# Side-chain replacements in a nanobody against a PadR-family protein

The target was the transcription regulator PadR N-terminal domain-containing protein, possibly just one domain of it.

Target sequence: MQVKIDPESFLPLKPAAFHILLALVDGERHGYGIMQEVRQSTNNSVKLGPGTLYGTIKRLLADGLILESEERPDAELDDERRRYYYLTELGRRVITLEVQRLANLVNMASAKKLLDGSIAGGNF

Starting nanobody (VHH) sequence: EVQLVESGGGLVQPGRSLTLSCAASGFAVSELYVGWYRQAPGKQRELVAAIHGVSIIYADSVKGRFTISRDNAKNSIYLQMNSLRPEDTALYYCAAIDFSEFIIYWGQGTQVTVSS

A model of the two together, with the target as the first chain:
């Protein structure tokens, strides 16, 4: 039996899923690397604890949005072998759609003068 | 056309072993994400084990007891289930995911029942 996957069916993403997928857009990362990327990219406003992180990773793996790569050491941290995760093409499509959805919401808020103009650039 | 045909299910006693087989046609098992899912009555379908490239994934509940394998020459995947428990009772599905086309292919399922 064949079932077409609708990437929009995963939206909206829960916060943890959003941050994990976004952290993987520019390359694969191991779990600790994901936590570091989320902390840094959100200026510590979002902190993923290990329980939430790995619980969410299990769901993303089961949904086919990410996969595990071969275990290897992180050349910049230590010699311990770590599991790296990366986006599937479906996962990349899902995070793209979610960012587009959020950009539309920001445009709507801007049209209603909710924003103080601190966001530079054009339309999202 | 893509087809997945499971076999090897049955009724077994706790502690025993079973091997499930899934014969694939219409694609090479080496090229797609392939794996096993299961659904117990009243529960959602859950991932049991999968292979994609060199990546192998197991659900925590089956780690150390179940082993997934792939035979590219026979275009088949297998699930070796050891130390079976009553909570492993479920309908087991073979699946393949084509991430480039956004399609999941499901087999018909094979029943595994673990009971005294």
């Amino acid at each position: 039996m064949q079932v077409k996957i609708d990437p929009e069916s995963f939206l909206p993403l829960k916060p943890a899923a959003f941050h994990i997928l976004l952290a993987l857009v520019d390359g694969e990362r191991h779990g600790y690397g994901i936590m570091q990327e989320v902390r840094q990219s959100t200026n510590n406003s979002v902190k993923l604890g290990p329980g939430t992180l790995y619980g969410t990773i299990k769901r993303l793996l089961a949904d086919g949005l990410i996969l595990e790569s071969e275990e290897r050491p992180d050349a910049e941290l230590d010699d311990e072998r770590r599991r790296y995760y990366y986006l599937t093409e479906l996962g990349r499509r899902v995070i793209t759609l979610e960012v587009q959805r959020l950009a539309n919401l920001v445009n709507m808020a801007s049209a209603k003068k909710l924003l103080d103009g601190s966001i530079a650039g054009g339309n999202f | 056309e893509v087809q997945l045909v499971e076999s090897g299910g049955g009724l077994v006693q706790p502690g025993r072993s079973l091997t499930l087989s899934c014969a694939a046609s219409g694609f090479a098992v080496s090229e797609l994400y392939v794996g096993w899912y299961r659904q117990a009555p009243g529960k959602q379908r859950e991932l049991v084990a999968a292979i994609h490239g060199v990546s192998i994934i197991y659900a925590d509940s089956v780690k150390g007891r179940f082993t997934i394998s792939r035979d590219n020459a026979k275009n088949s995947i297998y699930l070796q289930m050891n130390s079976l428990r009553p909570e492993d009772t479920a309908l087991y599905y073979c699946a393949a995911i084509d991430f480039s086309e956004f399609i999941i292919y499901w087999g018909q399922g094979t029943q595994v029942t673990v009971s005294s």

Residues are numbered sequentially along each chain, not by an antibody scheme.

The site had two parts. The target's N-terminal stretch lay alongside the binder's third hypervariable loop (CDR3) and the framework just after it, with backbone hydrogen bonds joining binder F102, I104 and W106 to target I5, V3 and M1, respectively. The rest was a surface of helices, strands and loops, where binder F99 and F102 rested their rings. There, binder Y33 and H52 also met target L67, binder L47 and I57 touched target A62 and E68, and binder D60 formed a salt bridge with target K58.

Every structure and outcome here was computed, and none was measured.

## 1. I103P

Proline replaced binder I103, which lay against target Q2. The change was predicted to be harmful, and the variant could not be placed reliably on the target. Proline lacks an amide hydrogen and restricts the backbone, so it probably distorted the segment pairing with the target's N-terminus.

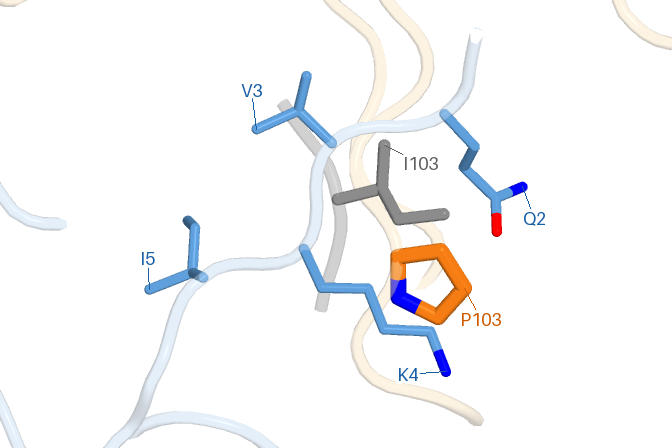
I103P beside target Q2, V3, K4 and I5, with the old side chain gray, the new one orange and target residues blue. These views use one predicted model apiece and draw its polar contacts as dashes; the description keeps to bonds found in a majority of the models.

## 2. F102W

Binder F102, whose ring sat among target P7, E89, L90 and R93, became tryptophan. The modelled interface deteriorated, leaving no dependable binding arrangement. Both residues are aromatic, but the larger indole may not have fitted this space.

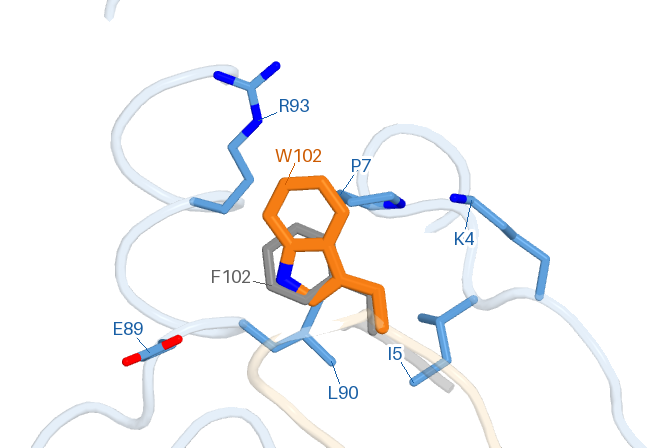
F102W among target K4, I5, P7, E89, L90 and R93.

## 3. F102Q and I103V

Glutamine replaced that same ring, while valine replaced binder I103 next to target Q2. The pair was expected to reduce affinity, and the binder's position became uncertain. Losing a hydrophobic ring beside target P7 and L90 was a plausible cause, though this variant did not separate the two replacements.

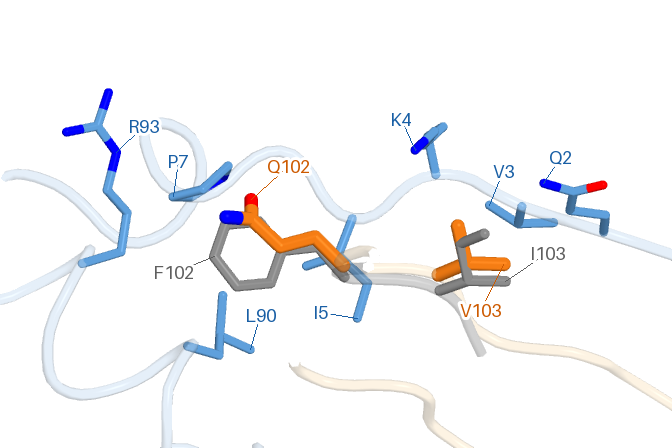
F102Q and I103V near target Q2 through I5, P7, L90 and R93.

## 4. S100G

Binder S100, which only grazed target E89, became glycine. This was predicted to be harmless but offered no advantage, so serine stayed. Glycine made the same marginal contact, suggesting that the serine hydroxyl contributed little.

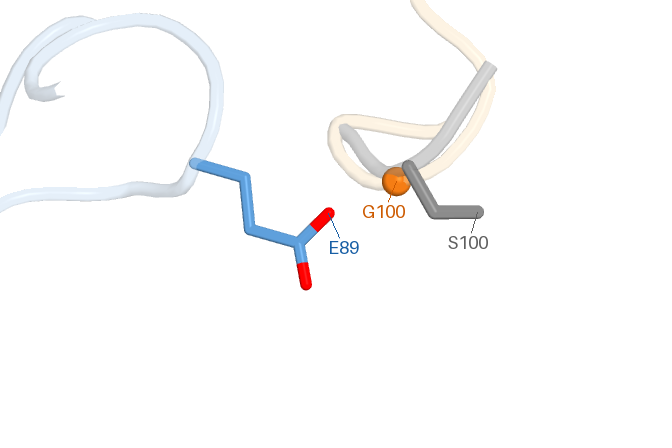
S100G next to target E89.

## 5. S100N and I104L

Asparagine replaced binder S100 near target E89, and leucine replaced I104, which touched target I5 and bonded to the backbone of V3. Predicted binding was essentially unchanged, and neither was kept. Those contacts persisted, and binder V54 gained one with target E70. Leucine, the same size as isoleucine, apparently did a similar job.

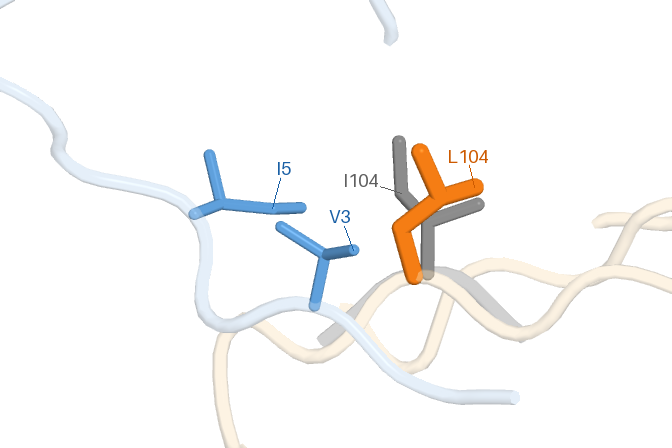
I104L against target V3 and I5.

## 6. F99L and Y105M

Binder F99, resting on target G64 and T88, became leucine, and binder Y105, on target Q2, became methionine. The modelled interface improved greatly, making this the best design so far.

L99 kept the old contacts and added both packing and a backbone hydrogen bond with target L90, while M105 still touched Q2. Elsewhere, binder Y33 gained a hydrogen bond to the backbone of target A62, and binder V54 reached target S69. The smaller leucine may have let the binder settle closer, but the gain belonged to the pair.

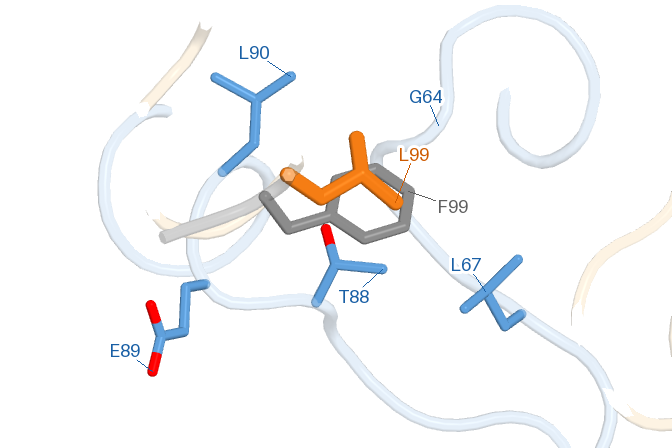
F99L among target G64, L67, T88, E89 and L90.

## 7. Y58F

Phenylalanine replaced binder Y58, a CDR2 residue whose backbone formed a hydrogen bond with target K58. Expected affinity hardly moved, and tyrosine was retained. The bond survived, as it did not involve the tyrosine hydroxyl, although binder V54 lost touch with target S69.

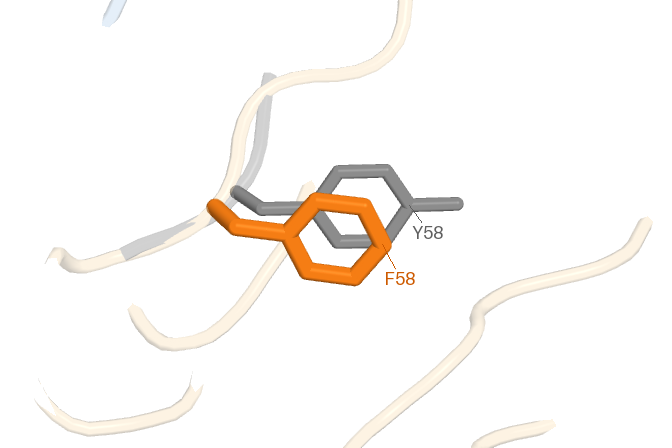
Y58F, with no target residue close enough to be drawn.

## 8. S100D

Aspartate replaced binder S100, still at the fringe of target E89. The replacement was predicted to be helpful and was carried forward. D100 also only brushed E89, so the contacts did not explain the gain, particularly as two acidic side chains would ordinarily repel.

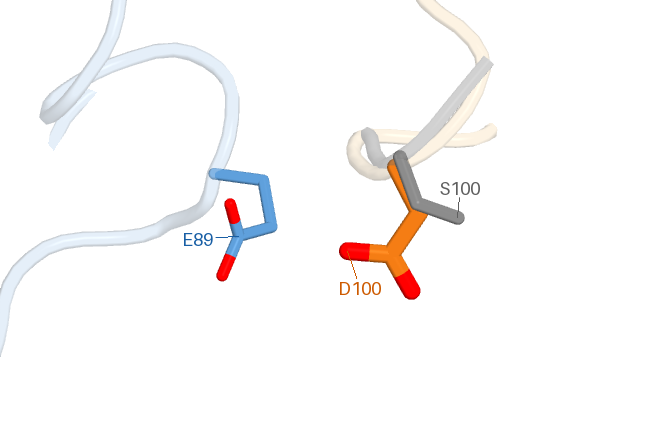
S100D next to target E89.

## 9. Y33M and V54K

Binder Y33 in CDR1, which lay on target L67 and hydrogen-bonded to the backbone of L61 and A62, became methionine. Binder V54, then touching target E70, became lysine. Together they were expected to reduce affinity and were dropped.

K54 formed a salt bridge with target E70, and binder F102 added packing against target I5, but M33 only skimmed target L61, A62 and G64. The loss of tyrosine's hydrogen bonds and packing probably outweighed those additions.

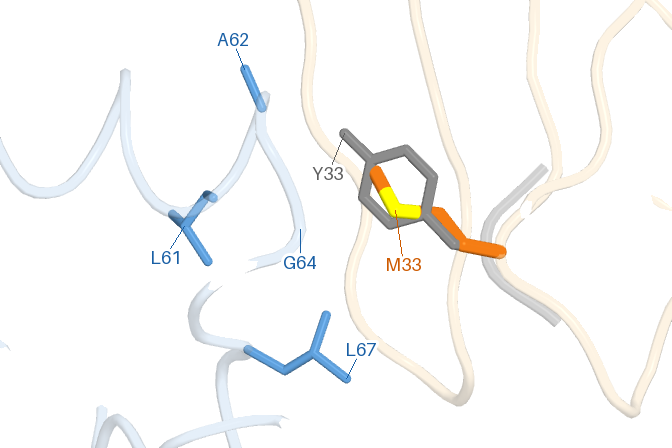
Y33M near target L61, A62, G64 and L67.

## 10. F102V and I104L

Valine replaced binder F102 among target P7, E89, L90 and R93, and leucine replaced binder I104 on target I5. The modelled interface deteriorated sharply, with no trustworthy placement of the binder. Since I104L had been tolerated in variant 5, suspicion fell on valine, which was probably too short to fill the ring's space.

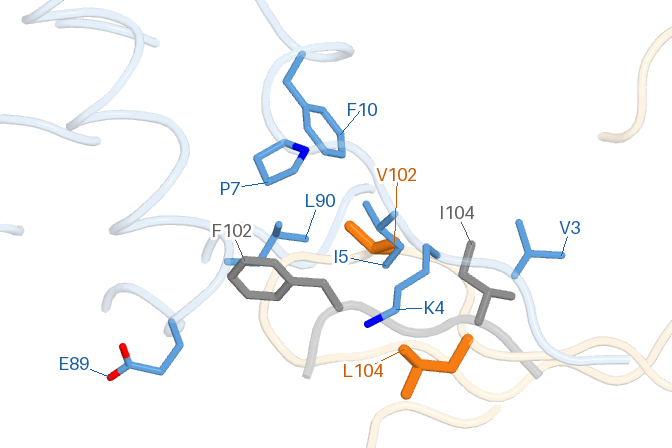
F102V and I104L laid onto the earlier design's pose, near target V3, I5, P7, F10, E89 and L90.

## 11. L99Q and M105S

Binder L99, touching target G64, L67, T88 and L90, became glutamine, and binder M105, on target Q2, became serine. This was predicted to be very harmful, and no convincing complex emerged. Both replacements exchanged nonpolar surface for polar groups, so either could have undermined the packing.

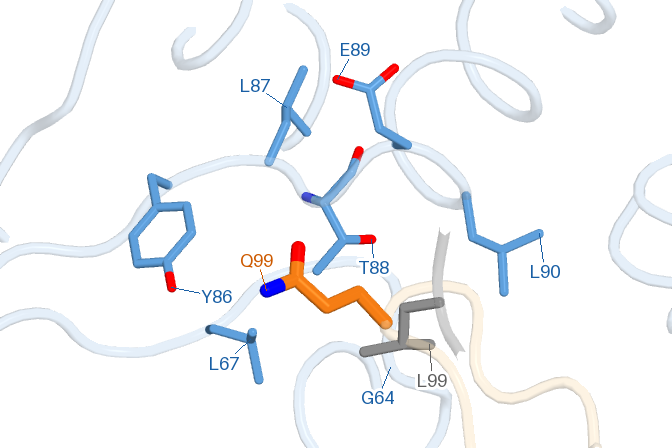
L99Q laid onto the earlier design's pose, near target G64, L67 and Y86 through L90.

## 12. I57V and M105Y

Binder I57, by now against target L61 and A62, was shortened to valine, and M105, on target Q2, returned to tyrosine. The combination was expected to enhance affinity and became the best design so far. Both positions kept their partners, so the contacts offered no clear explanation. A better fit of valine against the helix, or broader coverage of Q2 by the ring, might have contributed.

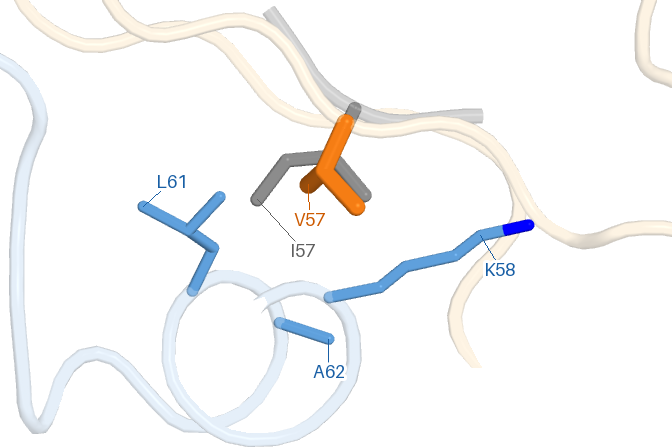
I57V beside target K58, L61 and A62.

## 13. V54N and Y105Q

Asparagine replaced binder V54, which lay against target E68 and S69, and glutamine replaced binder Y105 on target Q2. Expected affinity fell steeply, and the binding geometry could not be established. Amides are costly to remove from water unless they find hydrogen-bond partners, which may have mattered at either position.

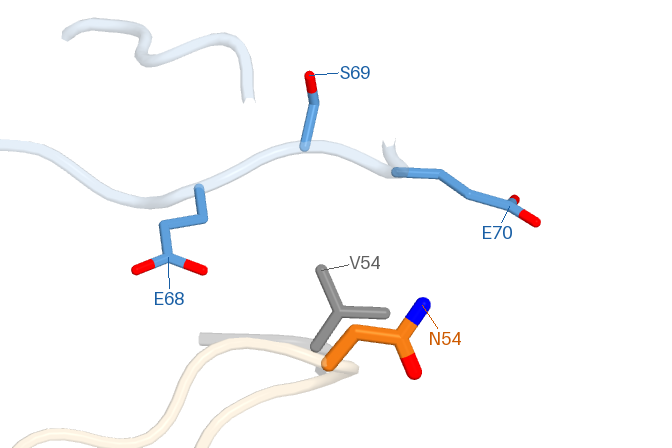
V54N laid onto the earlier design's pose, beside target E68, S69 and E70.

## 14. I104W

Binder I104, which touched target I5 and paired with the backbone of V3, became tryptophan. The modelled interface deteriorated severely. Yet W104 kept both interactions and added packing against target V3, so the contacts alone did not account for the result. Its bulk may have strained the pairing between the chains.

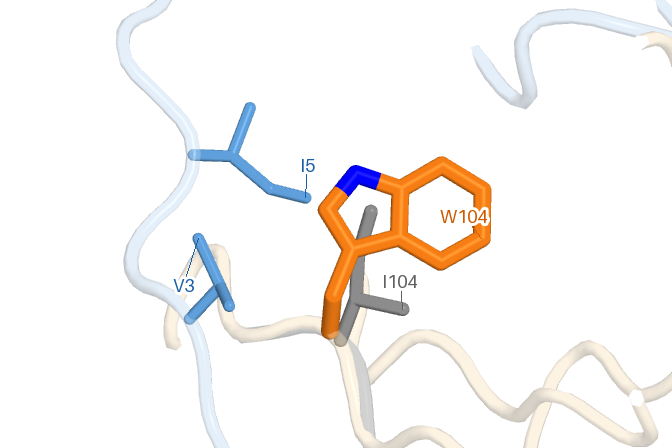
I104W against target V3 and I5.

## 15. I103V

Binder I103, beside target Q2, became valine, this time alone. The replacement was predicted to be harmless, without a gain to carry forward. V103 still touched Q2 and preserved the beta branching that suits an extended backbone. This pointed to F102Q as the likelier source of harm in variant 3.

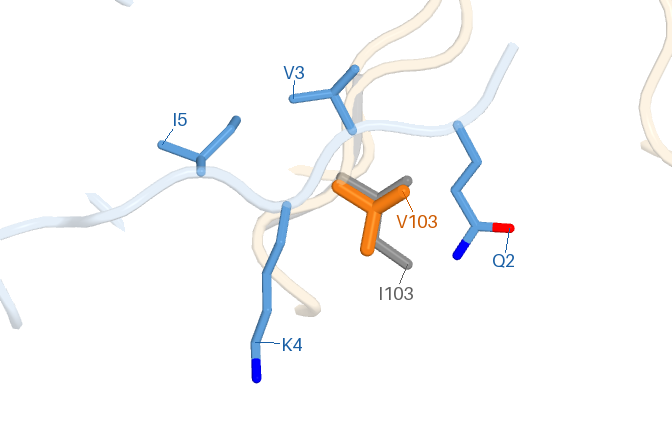
I103V beside target Q2, V3, K4 and I5.

## 16. Y33H and L99Y

Histidine replaced binder Y33, the partner of target L61, A62 and L67, while tyrosine replaced binder L99 on target G64, T88 and L90. A large loss of affinity was predicted, and the binder had no well-defined position. Histidine may have been too short to reproduce the hydrogen bonds, and tyrosine may have crowded the space that leucine occupied.

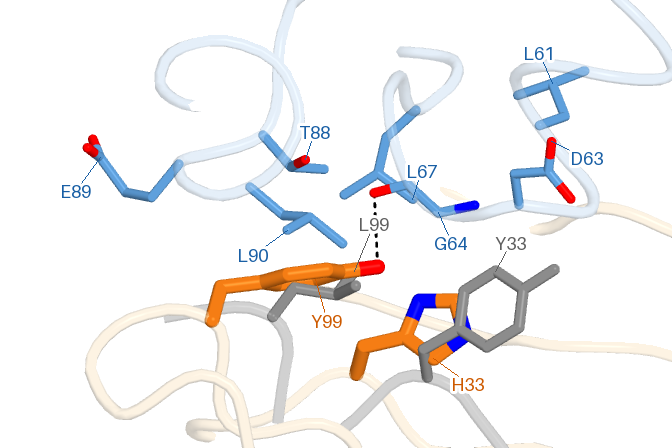
L99Y and Y33H near target L61, D63, G64, L67 and T88 through L90.

## 17. S55D and Y58E

Binder S55, against target E68, became aspartate, and binder Y58, bonded through its backbone to target K58, became glutamate. The pair was predicted to be strongly harmful and yielded no reliable complex. Repulsion between D55 and target E68 was a reasonable explanation, although losing the ring at binder position 58 could also have mattered.

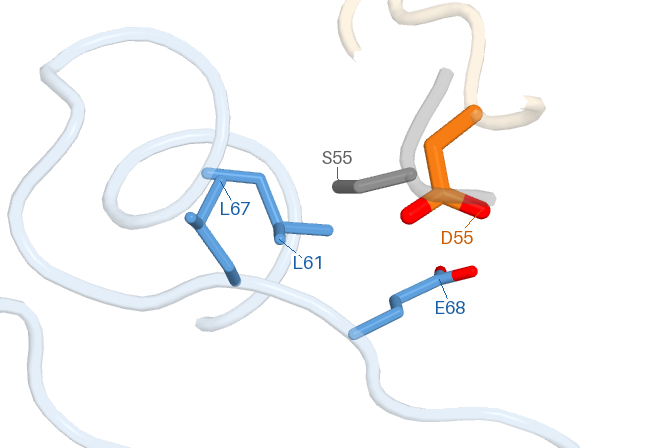
S55D near target L61, L67 and E68.

## 18. V54H and I103L

Histidine replaced binder V54 on target E68 and S69, and leucine replaced binder I103 on target Q2. The modelled interface deteriorated. H54 touched target E70 instead, while L103 kept target Q2 and added K4. The shifted CDR2 contact or the loss of beta branching at 103 could have been responsible.

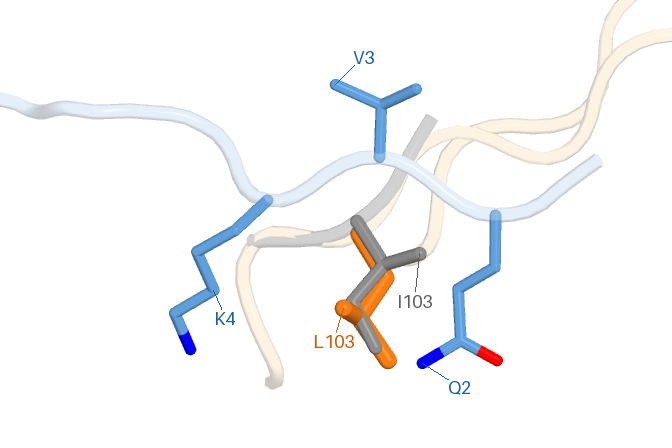
I103L beside target Q2, V3 and K4.

## 19. Y58H and I103V

Binder Y58, with its backbone bond to target K58, became histidine, and binder I103, on target Q2, became valine. The modelled interface held steady, and neither was adopted. Both contacts remained, and binder V54 gained one with target E70. As with Y58F, an interaction made through the backbone seemed to tolerate a different ring.

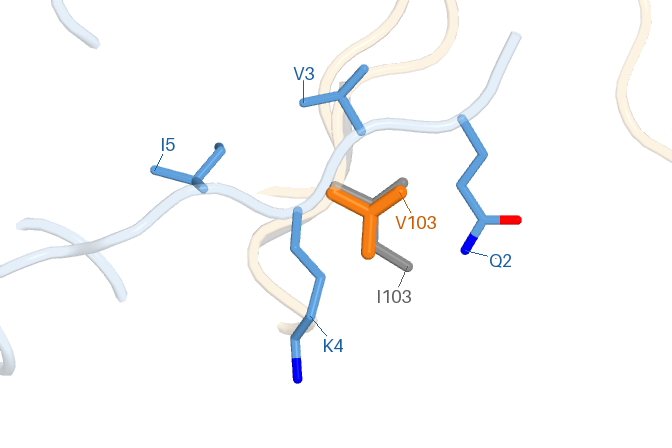
I103V alongside target Q2 through I5.

## The final design and what the target wants

The best design overall was variant 12, with a modelled interface far better than the starting one. It carried I57V, F99L and S100D, with position 105 back at tyrosine.

Final sequence: EVQLVESGGGLVQPGRSLTLSCAASGFAVSELYVGWYRQAPGKQRELVAAIHGVSIVYADSVKGRFTISRDNAKNSIYLQMNSLRPEDTALYYCAAIDLDEFIIYWGQGTQVTVSS

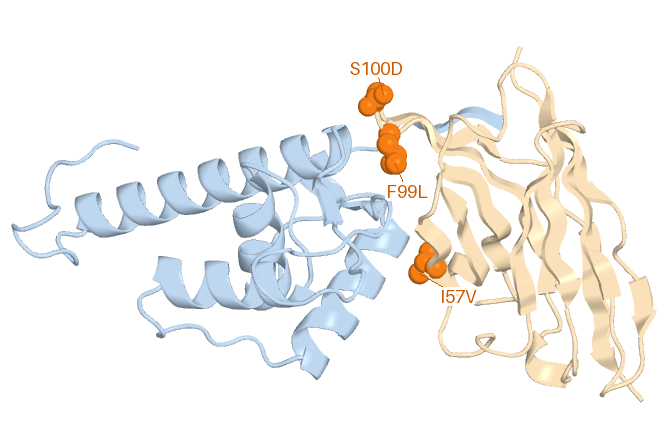
The whole final complex, with the target pale blue, the binder pale orange and side chains that differ from the start as orange spheres.

The predictions favor an extended binder backbone from 102 to 106, paired with the target's N-terminus. Along it, they favor phenylalanine at 102, isoleucine or valine at 103, and isoleucine or leucine at 104. Proline at 103 and tryptophan at 102 or 104 were each predicted to be harmful on their own. Tyrosine and methionine at 105 both appeared in improved designs, whereas serine and glutamine appeared only in unfavorable pairs.

Across the rest of the site, where most evidence came from paired replacements, the predictions favor leucine at binder position 99 against target G64, T88 and L90, and tyrosine at 33 to reach the backbone of target L61 and A62. They also favor compact valines at binder positions 54 and 57 and, for unclear reasons, aspartate at 100. Binder position 58 accepted several rings, but acidic residues at 55 and 58 together are best avoided. Binder L47, H52, D60 and W106 also made contacts but were never varied. Overall, the predictions favor side chains sized to preserve backbone hydrogen bonds and close packing, and an extra contact or salt bridge did not by itself signal a better design.